Side-chain requirements of a minibinder against a deazaflavin-dependent oxidoreductase

The target is a deazaflavin-dependent oxidoreductase of the nitroreductase family, from Actinomycetes.

Target sequence: MTARNGPTGVLRLLFRAPVWIYRAGLGGLLGHRFLLLTHIGRVSGQPRQTVLEVADRDPGTGEVTIASGFGGGAQWLRNITAQPRVRFQIGRTRVEAVAELLPPEESGRRLAAYADRYPRTAAALVRGLGHTPDGAADYRAIGADRDNGIPLVVLRPL

Starting minibinder sequence: SFEELRAGTAKALEITLALLKEHMNYPDAVRREMERTINDLKKAKTPEEIKEYVEVFLALVKAFQGANGGQQ

Predicted structure:
Amino acid sequence: MTARNGPTGVLRLLFRAPVWIYRAGLGGLLGHRFLLLTHIGRVSGQPRQTVLEVADRDPGTGEVTIASGFGGGAQWLRNITAQPRVRFQIGRTRVEAVAELLPPEESGRRLAAYADRYPRTAAALVRGLGHTPDGAADYRAIGADRDNGIPLVVLRPL
Amino acid sequence: SFEELRAGTAKALEITLALLKEHMNYPDAVRREMERTINDLKKAKTPEEIKEYVEVFLALVKAFQGANGGQQ
Repeated sequence: MTARNGPTGVLRLLFRAPVWIYRAGLGGLLGHRFLLLTHIGRVSGQPRQTVLEVADRDPGTGEVTIASGFGGGAQWLRNITAQPRVRFQIGRTRVEAVAELLPPEESGRRLAAYADRYPRTAAALVRGLGHTPDGAADYRAIGADRDNGIPLVVLRPL
Repeated sequence: SFEELRAGTAKALEITLALLKEHMNYPDAVRREMERTINDLKKAKTPEEIKEYVEVFLALVKAFQGANGGQQ
């Protein structure tokens, strides 16, 4: 009851409990669609951890693109703006990186590219924000909108 | 069988959503998308579609988990 004010416990259940996903043969791919970002709290100075969806990976450079589901107001996004040196973990791979909030035009192009690769997921995410996307131009506008859209961040390995 | 896989996966996501509703504070639009995703999964015709809907559901959970109190 009072534990429901502690979302970390419920999230751990969601990430550790679903053996049925692995029995369905889906578990291996889930580890590469998400990453664990370690970033520095801009007020506390302490390491903070946030699980984020991977919008894109560049195997040639090791760069990873992530999205903010709450636009520019997300705390992790504000933290990396203040201290851009981060770590991230995908699967078993741990990487030191520098985070860069992409310019609006590039963020828009990359969100549209993400929607081409994962159309069901992209539609669900933007609908969760209250948008009704219609085509690539809408995804570009949503990705370019730092305040009310889905700005993208690139993690560049050191 | 495929029907057992689909029904079992849908049931597991329904249970997960019930726990999320009890313990988390997602915006109404996000909860509606989680429900829509489960309903679409119940209509899936292939294991690949089931996999896609599971990925959509998990993306919604993770993308909006920060609504429950981000850390400064």

All structures and binding effects described here are computed predictions, not experimental measurements.

1. Ala59Leu, in the binder's third helix, is predicted to impair binding. Alanine only grazes target Phe34, Glu53, Thr121 and Leu125. Leucine rests against Glu53 and Thr121, but binder Leu60 loses target Leu125 and binder Lys62 loses target Val51. The extra bulk probably displaces neighbouring contacts, and the starting design remains the current lead.

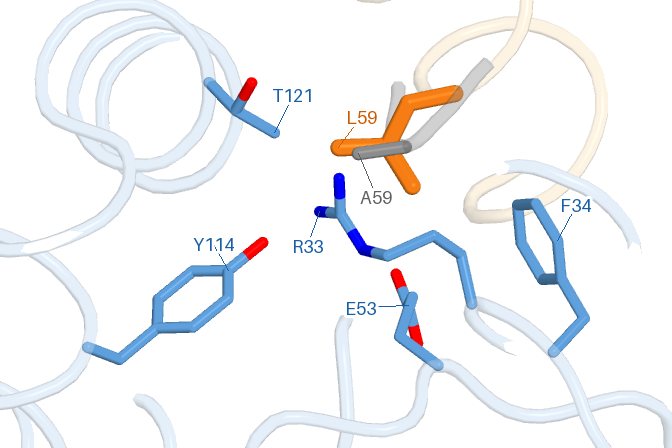
Ala59Leu near target Phe34, Glu53 and Thr121, with the old side chain gray, the new one orange and target residues blue. Throughout, dashed lines are the polar contacts of just the one model drawn; only those that persist from model to model count as bonds in the text.

2. Lys21Gln + Gly66Asp is expected to leave binding about the same. Position 21, in the first helix, makes no lasting target contact with either residue. In the third helix, Gly66 merely brushes target Phe70, whereas aspartate meets target Ala74 and Gln75 and hydrogen-bonds to the Gln75 backbone. These contacts bring no net gain, and the pair is not kept.

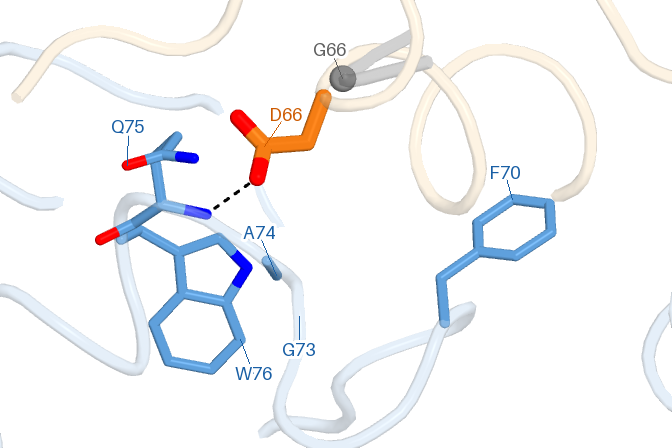
Gly66Asp with target Phe70, Ala74 and Gln75.

3. Ala59Arg is predicted to impair binding severely. The variant cannot be placed reliably on the target, so its contacts are unknown. Although target Glu53 offers an opposite charge nearby, the results with leucine and arginine together suggest too little room for a larger side chain. Alanine stays.

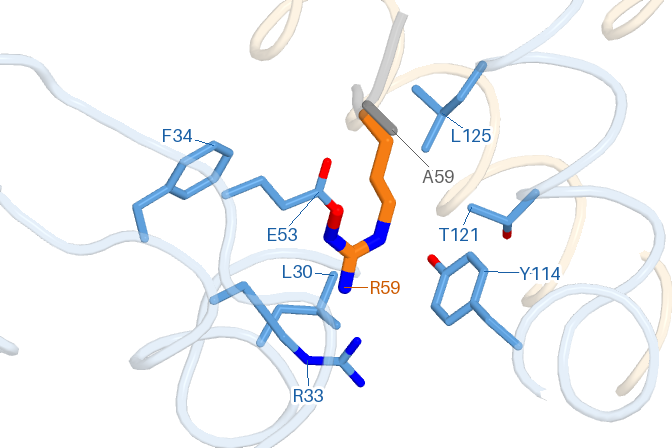
Ala59Arg among target Phe34, Glu53, Thr121 and Leu125.

4. Glu33Leu, in the second helix, is expected to hurt greatly and is discarded. Glutamate lies against target Ala124 and Arg127, while the leucine variant has no dependable binding arrangement. Removing a negative charge beside Arg127 is a plausible cause, particularly as the binder's positive Arg36 is also close to it.

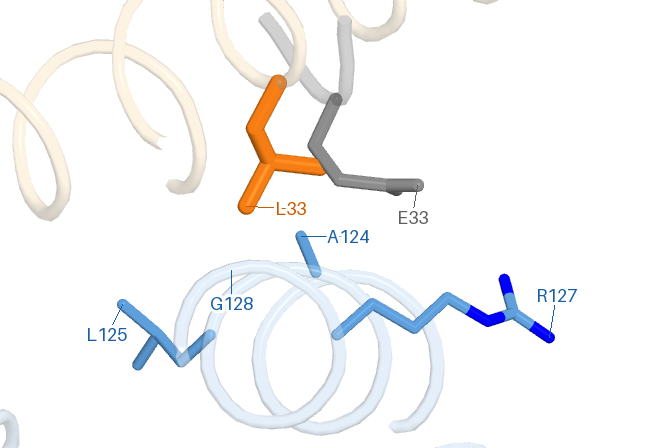
Glu33Leu beside target Ala124 and Arg127.

5. With Ala12Val, in the first helix, predicted binding hardly changes. Valine loses alanine's contact with target Trp20, while binder Leu19 picks up target Val10. Either the changes offset each other or neither matters much, and the current lead stands.

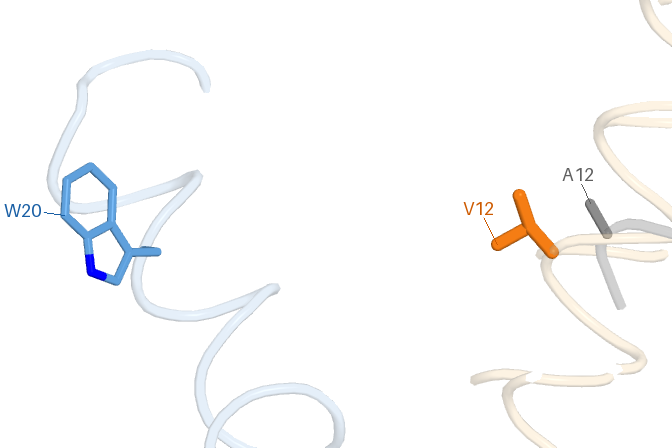
Ala12Val and target Trp20.

6. Gly8Ala + Gly66Asp is predicted to improve binding, and the pair enters the current lead. Position 8, in the first helix, goes from no stable contact to a light touch on target Trp20. Asp66 again meets target Ala74 and hydrogen-bonds to the Gln75 backbone, and binder Phe64 gains target Leu125. Replacing flexible glycines may also steady the helices. Neither substitution is tested alone, and Gly66Asp appears in the neutral pair of step 2, so the credit cannot be divided.

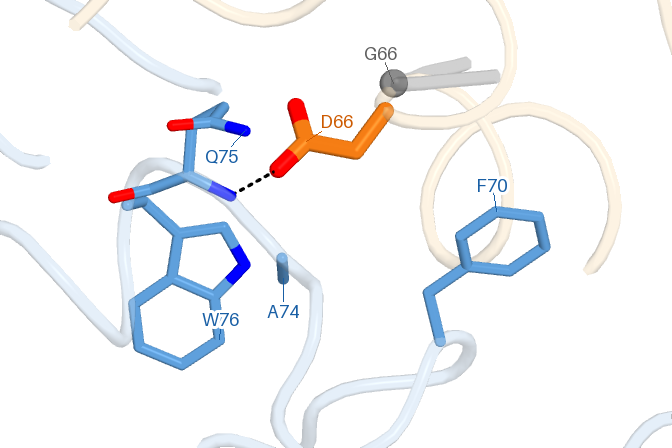
Gly66Asp alongside target Ala74 and Gln75.

7. Lys21Glu + Gln71Asn is expected to hurt, and neither is retained. The charge reversal at position 21 creates no target contact. In the binder's C-terminal loop, the shorter Asn71 keeps the backbone hydrogen bond to target Asn79 but loses glutamine's contact with target Arg48. Binder Lys62 and Phe64 also lose target Phe34 and Leu125, respectively. Either substitution could be responsible.

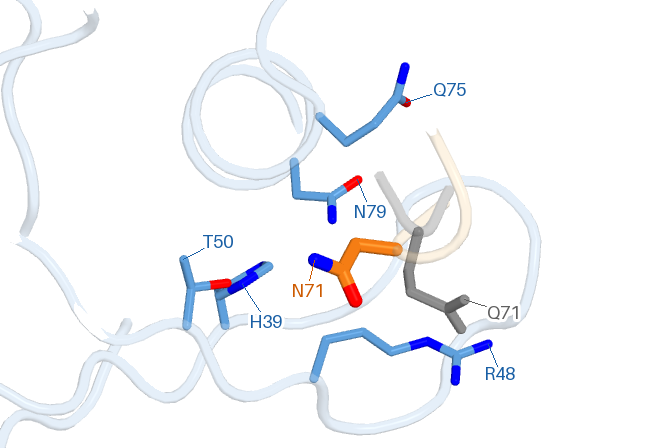
Gln71Asn near target Arg48 and Asn79.

8. Ala12Met + Lys51Tyr is predicted to impair binding. Ala12 has no consistent contact in the current lead, and methionine only skims target Ala17. In the third helix, Lys51 lies along target Leu26 and Leu29, whereas tyrosine meets Ile21 and Gly25 instead. The rigid ring may suit this patch less well than lysine's flexible chain, but its effect is not isolated. Both are dropped.

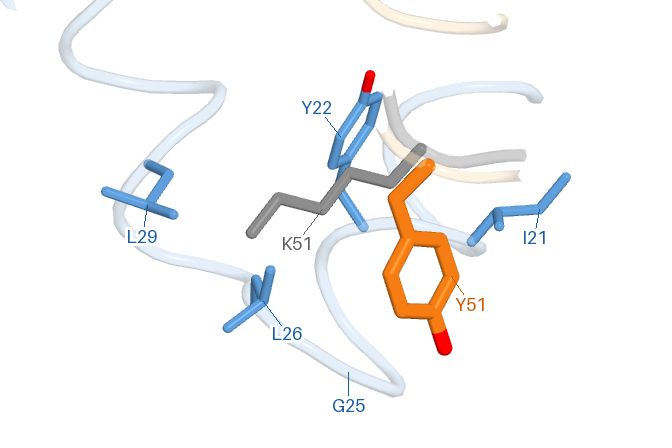
Lys51Tyr with target Ile21, Gly25, Leu26 and Leu29.

9. Gln65Gly, in the third helix, is expected to hurt. Glutamine hydrogen-bonds to the backbone of target Val51, in a strand, and glycine holds no contact at all. Losing that bond, perhaps along with some helix stability, probably explains the result, and Gln65 is retained.

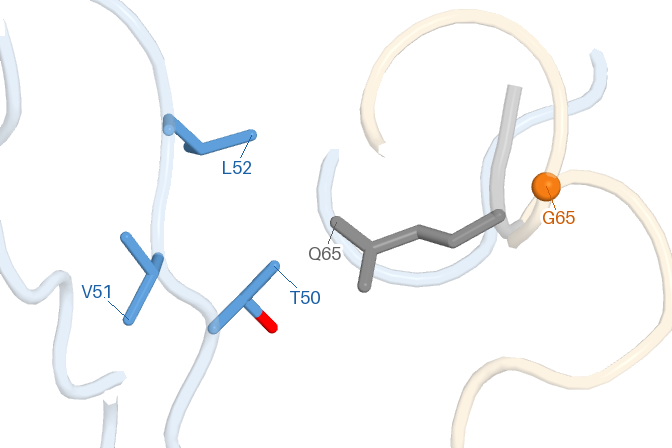
Gln65Gly beside target Thr50, Val51 and Leu52.

10. Thr16Ile + Ala63Glu is predicted to impair binding and is set aside. In the first helix, isoleucine loses threonine's faint contact with target Leu14. In the third, Ala63 lightly touches target Gly69, Phe70 and Leu125. Glutamate hydrogen-bonds to the Gly69 backbone and presses against Leu125, but also approaches the negative target Glu53. Repulsion may outweigh the new contacts, although Thr16Ile could contribute.

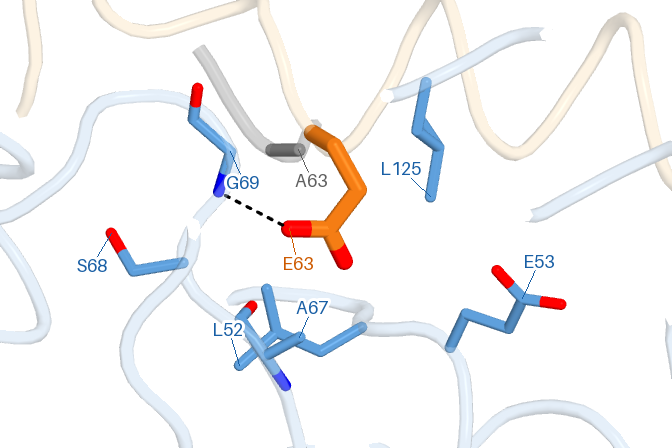
Ala63Glu among target Glu53, Gly69 and Leu125.

11. Glu49Pro + Gly70Val is expected to hurt substantially, and the current lead is unchanged. Proline removes a salt bridge to target Arg120 and may distort the third helix. Loop residue Gly70 grazes target Gln75, but valine meets target Phe15 as the binder shifts position. Binder His23 and Lys62 find new contacts, while Phe64 loses target Gly69 and Leu125, and Gln71 loses target Arg48. Either substitution could drive the shift.

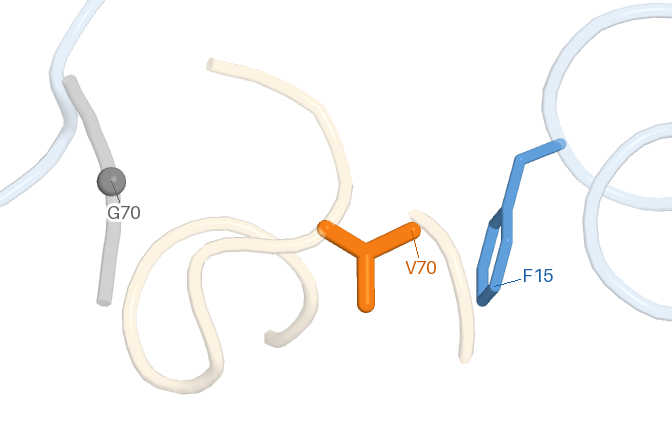
Gly70Val near target Phe15, with the old binder superimposed on the new pose.

12. Glu33Tyr is predicted to impair binding severely and is rejected. In the current lead, Glu33 both lies against target Arg127 and forms a salt bridge with it. Tyrosine, like leucine in step 4, leaves the binder's placement uncertain. Both replacements are uncharged, which supports a need for the negative charge.

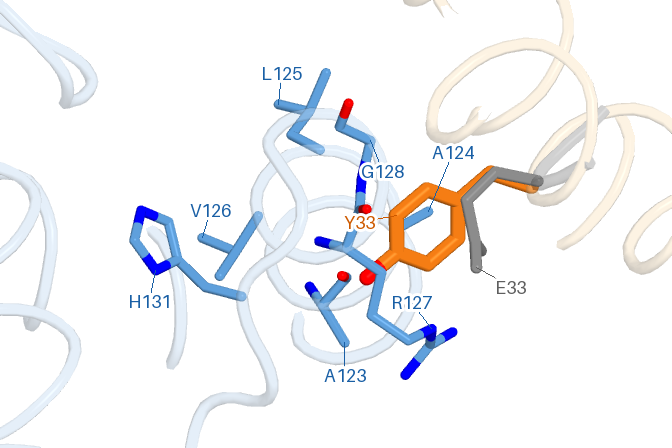
Glu33Tyr near target Ala124 and Arg127, with the variant superimposed on the earlier design's pose.

13. Lys62Phe, in the third helix, is predicted to improve binding greatly and joins the current lead. Lysine contacts target Phe34 and Val51, and phenylalanine keeps both while also reaching Pro18. These partners are all nonpolar, so an aromatic ring probably covers them better and avoids placing a charge among them.

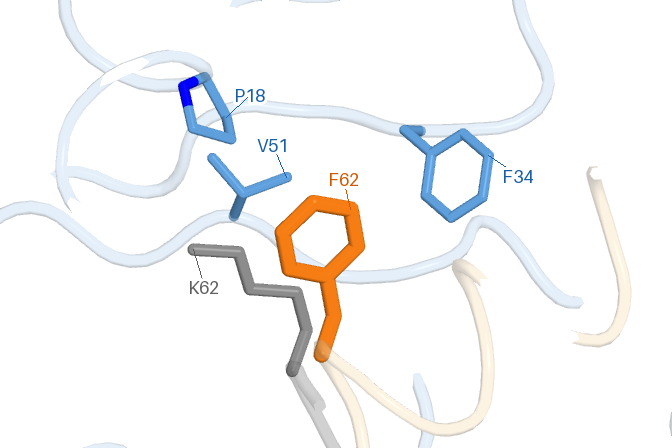
Lys62Phe with target Pro18, Phe34 and Val51.

14. His23Asn + Gln71Asn is expected to make little difference and is not adopted. In the first helix, asparagine gives up histidine's contact with target Phe15. Asn71 again loses target Arg48 while preserving the backbone hydrogen bond to target Asn79. Both lost contacts appear dispensable here, which cautions against blaming Gln71Asn alone for step 7.

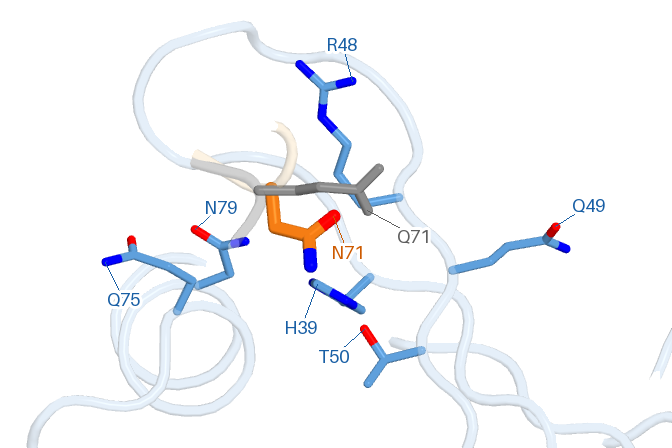
Gln71Asn with target Arg48, Gln75 and Asn79.

15. Predicted binding is essentially unchanged by Glu22Gln + Leu58Phe. Neither residue at position 22, in the first helix, engages the target. In the third helix, phenylalanine contacts target Phe34 just as leucine does, and binder Asp66 gains target Phe70. Leucine seems to supply enough nonpolar surface already, and the pair is not carried forward.

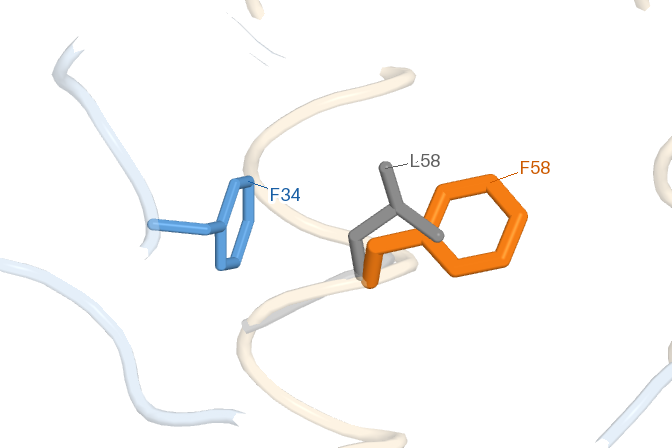
Leu58Phe beside target Phe34.

16. Asp66Tyr is expected neither to help nor to hurt appreciably. Aspartate's contacts with target Ala74 and the Gln75 backbone give way to contacts with Thr50 and Trp76, including a hydrogen bond to Thr50. Binder Glu55 gains contact with target Arg33, while binder Phe64 loses target Gly69. The exchange appears roughly even, and Asp66 stays.

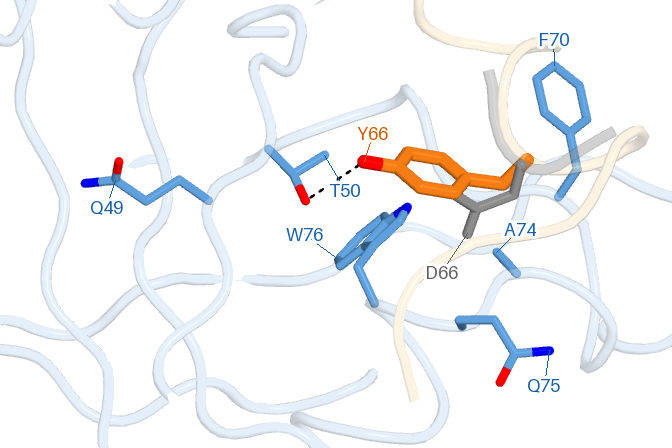
Asp66Tyr among target Thr50, Ala74, Gln75 and Trp76.

17. Ala67Tyr, in the third helix, has little predicted effect. Both side chains rest on target Phe70, and binder Asp66 gains a hydrogen bond to the backbone of target Trp76. The larger ring finds no additional partner, which may explain why it offers no advantage. Alanine is kept.

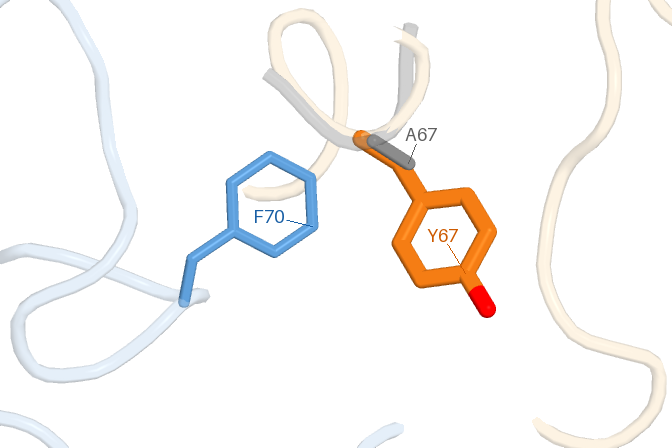
Ala67Tyr beside target Phe70.

The best design overall carries Gly8Ala + Lys62Phe + Gly66Asp. It is predicted to bind far better than the starting design, and its interface is modelled with confidence.

Final sequence: SFEELRAATAKALEITLALLKEHMNYPDAVRREMERTINDLKKAKTPEEIKEYVEVFLALVFAFQDANGGQQ

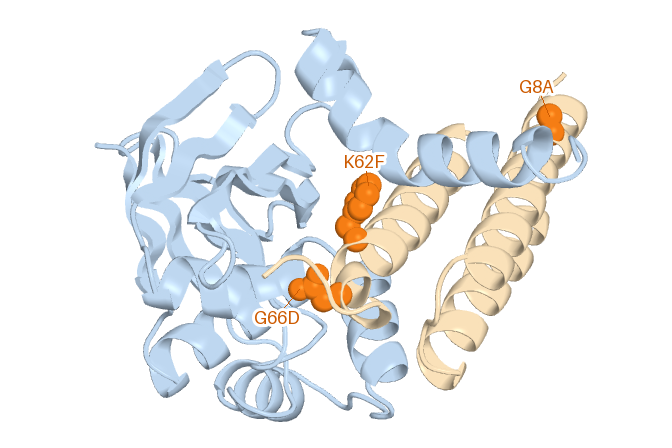
The whole final complex, with the target pale blue, the binder pale orange and the side chains that differ from the start as orange spheres.

The predictions favor a binder whose third helix presents a nonpolar face to this target. The clearest gain comes from phenylalanine at binder position 62, against target Pro18, Phe34 and Val51. Binder Leu58 adds contact with target Phe34, while Val56, Leu60 and Phe64 follow the target helix from Arg120 to Leu129. Position 59 is best kept small, whereas positions 58, 66 and 67 accept aromatic rings without evident benefit.

Around this face, the predictions favor acidic residues opposite the target's arginines, above all binder Glu33 at Arg127. Binder Glu52 and Glu55 pair likewise with target Arg120 and Arg33, though neither is varied here. Binder Gln65 is worth keeping for its hydrogen bond to the target Val51 backbone, and the binder's tail adds backbone hydrogen bonds to target Arg42, Val43, Ser44 and Asn79. The clearest things to avoid are bulk at position 59, an uncharged residue at 33 and glycine at 65. Paired substitutions argue more tentatively against an acid at 63 near target Glu53, proline at 49, tyrosine at 51 and valine at 70.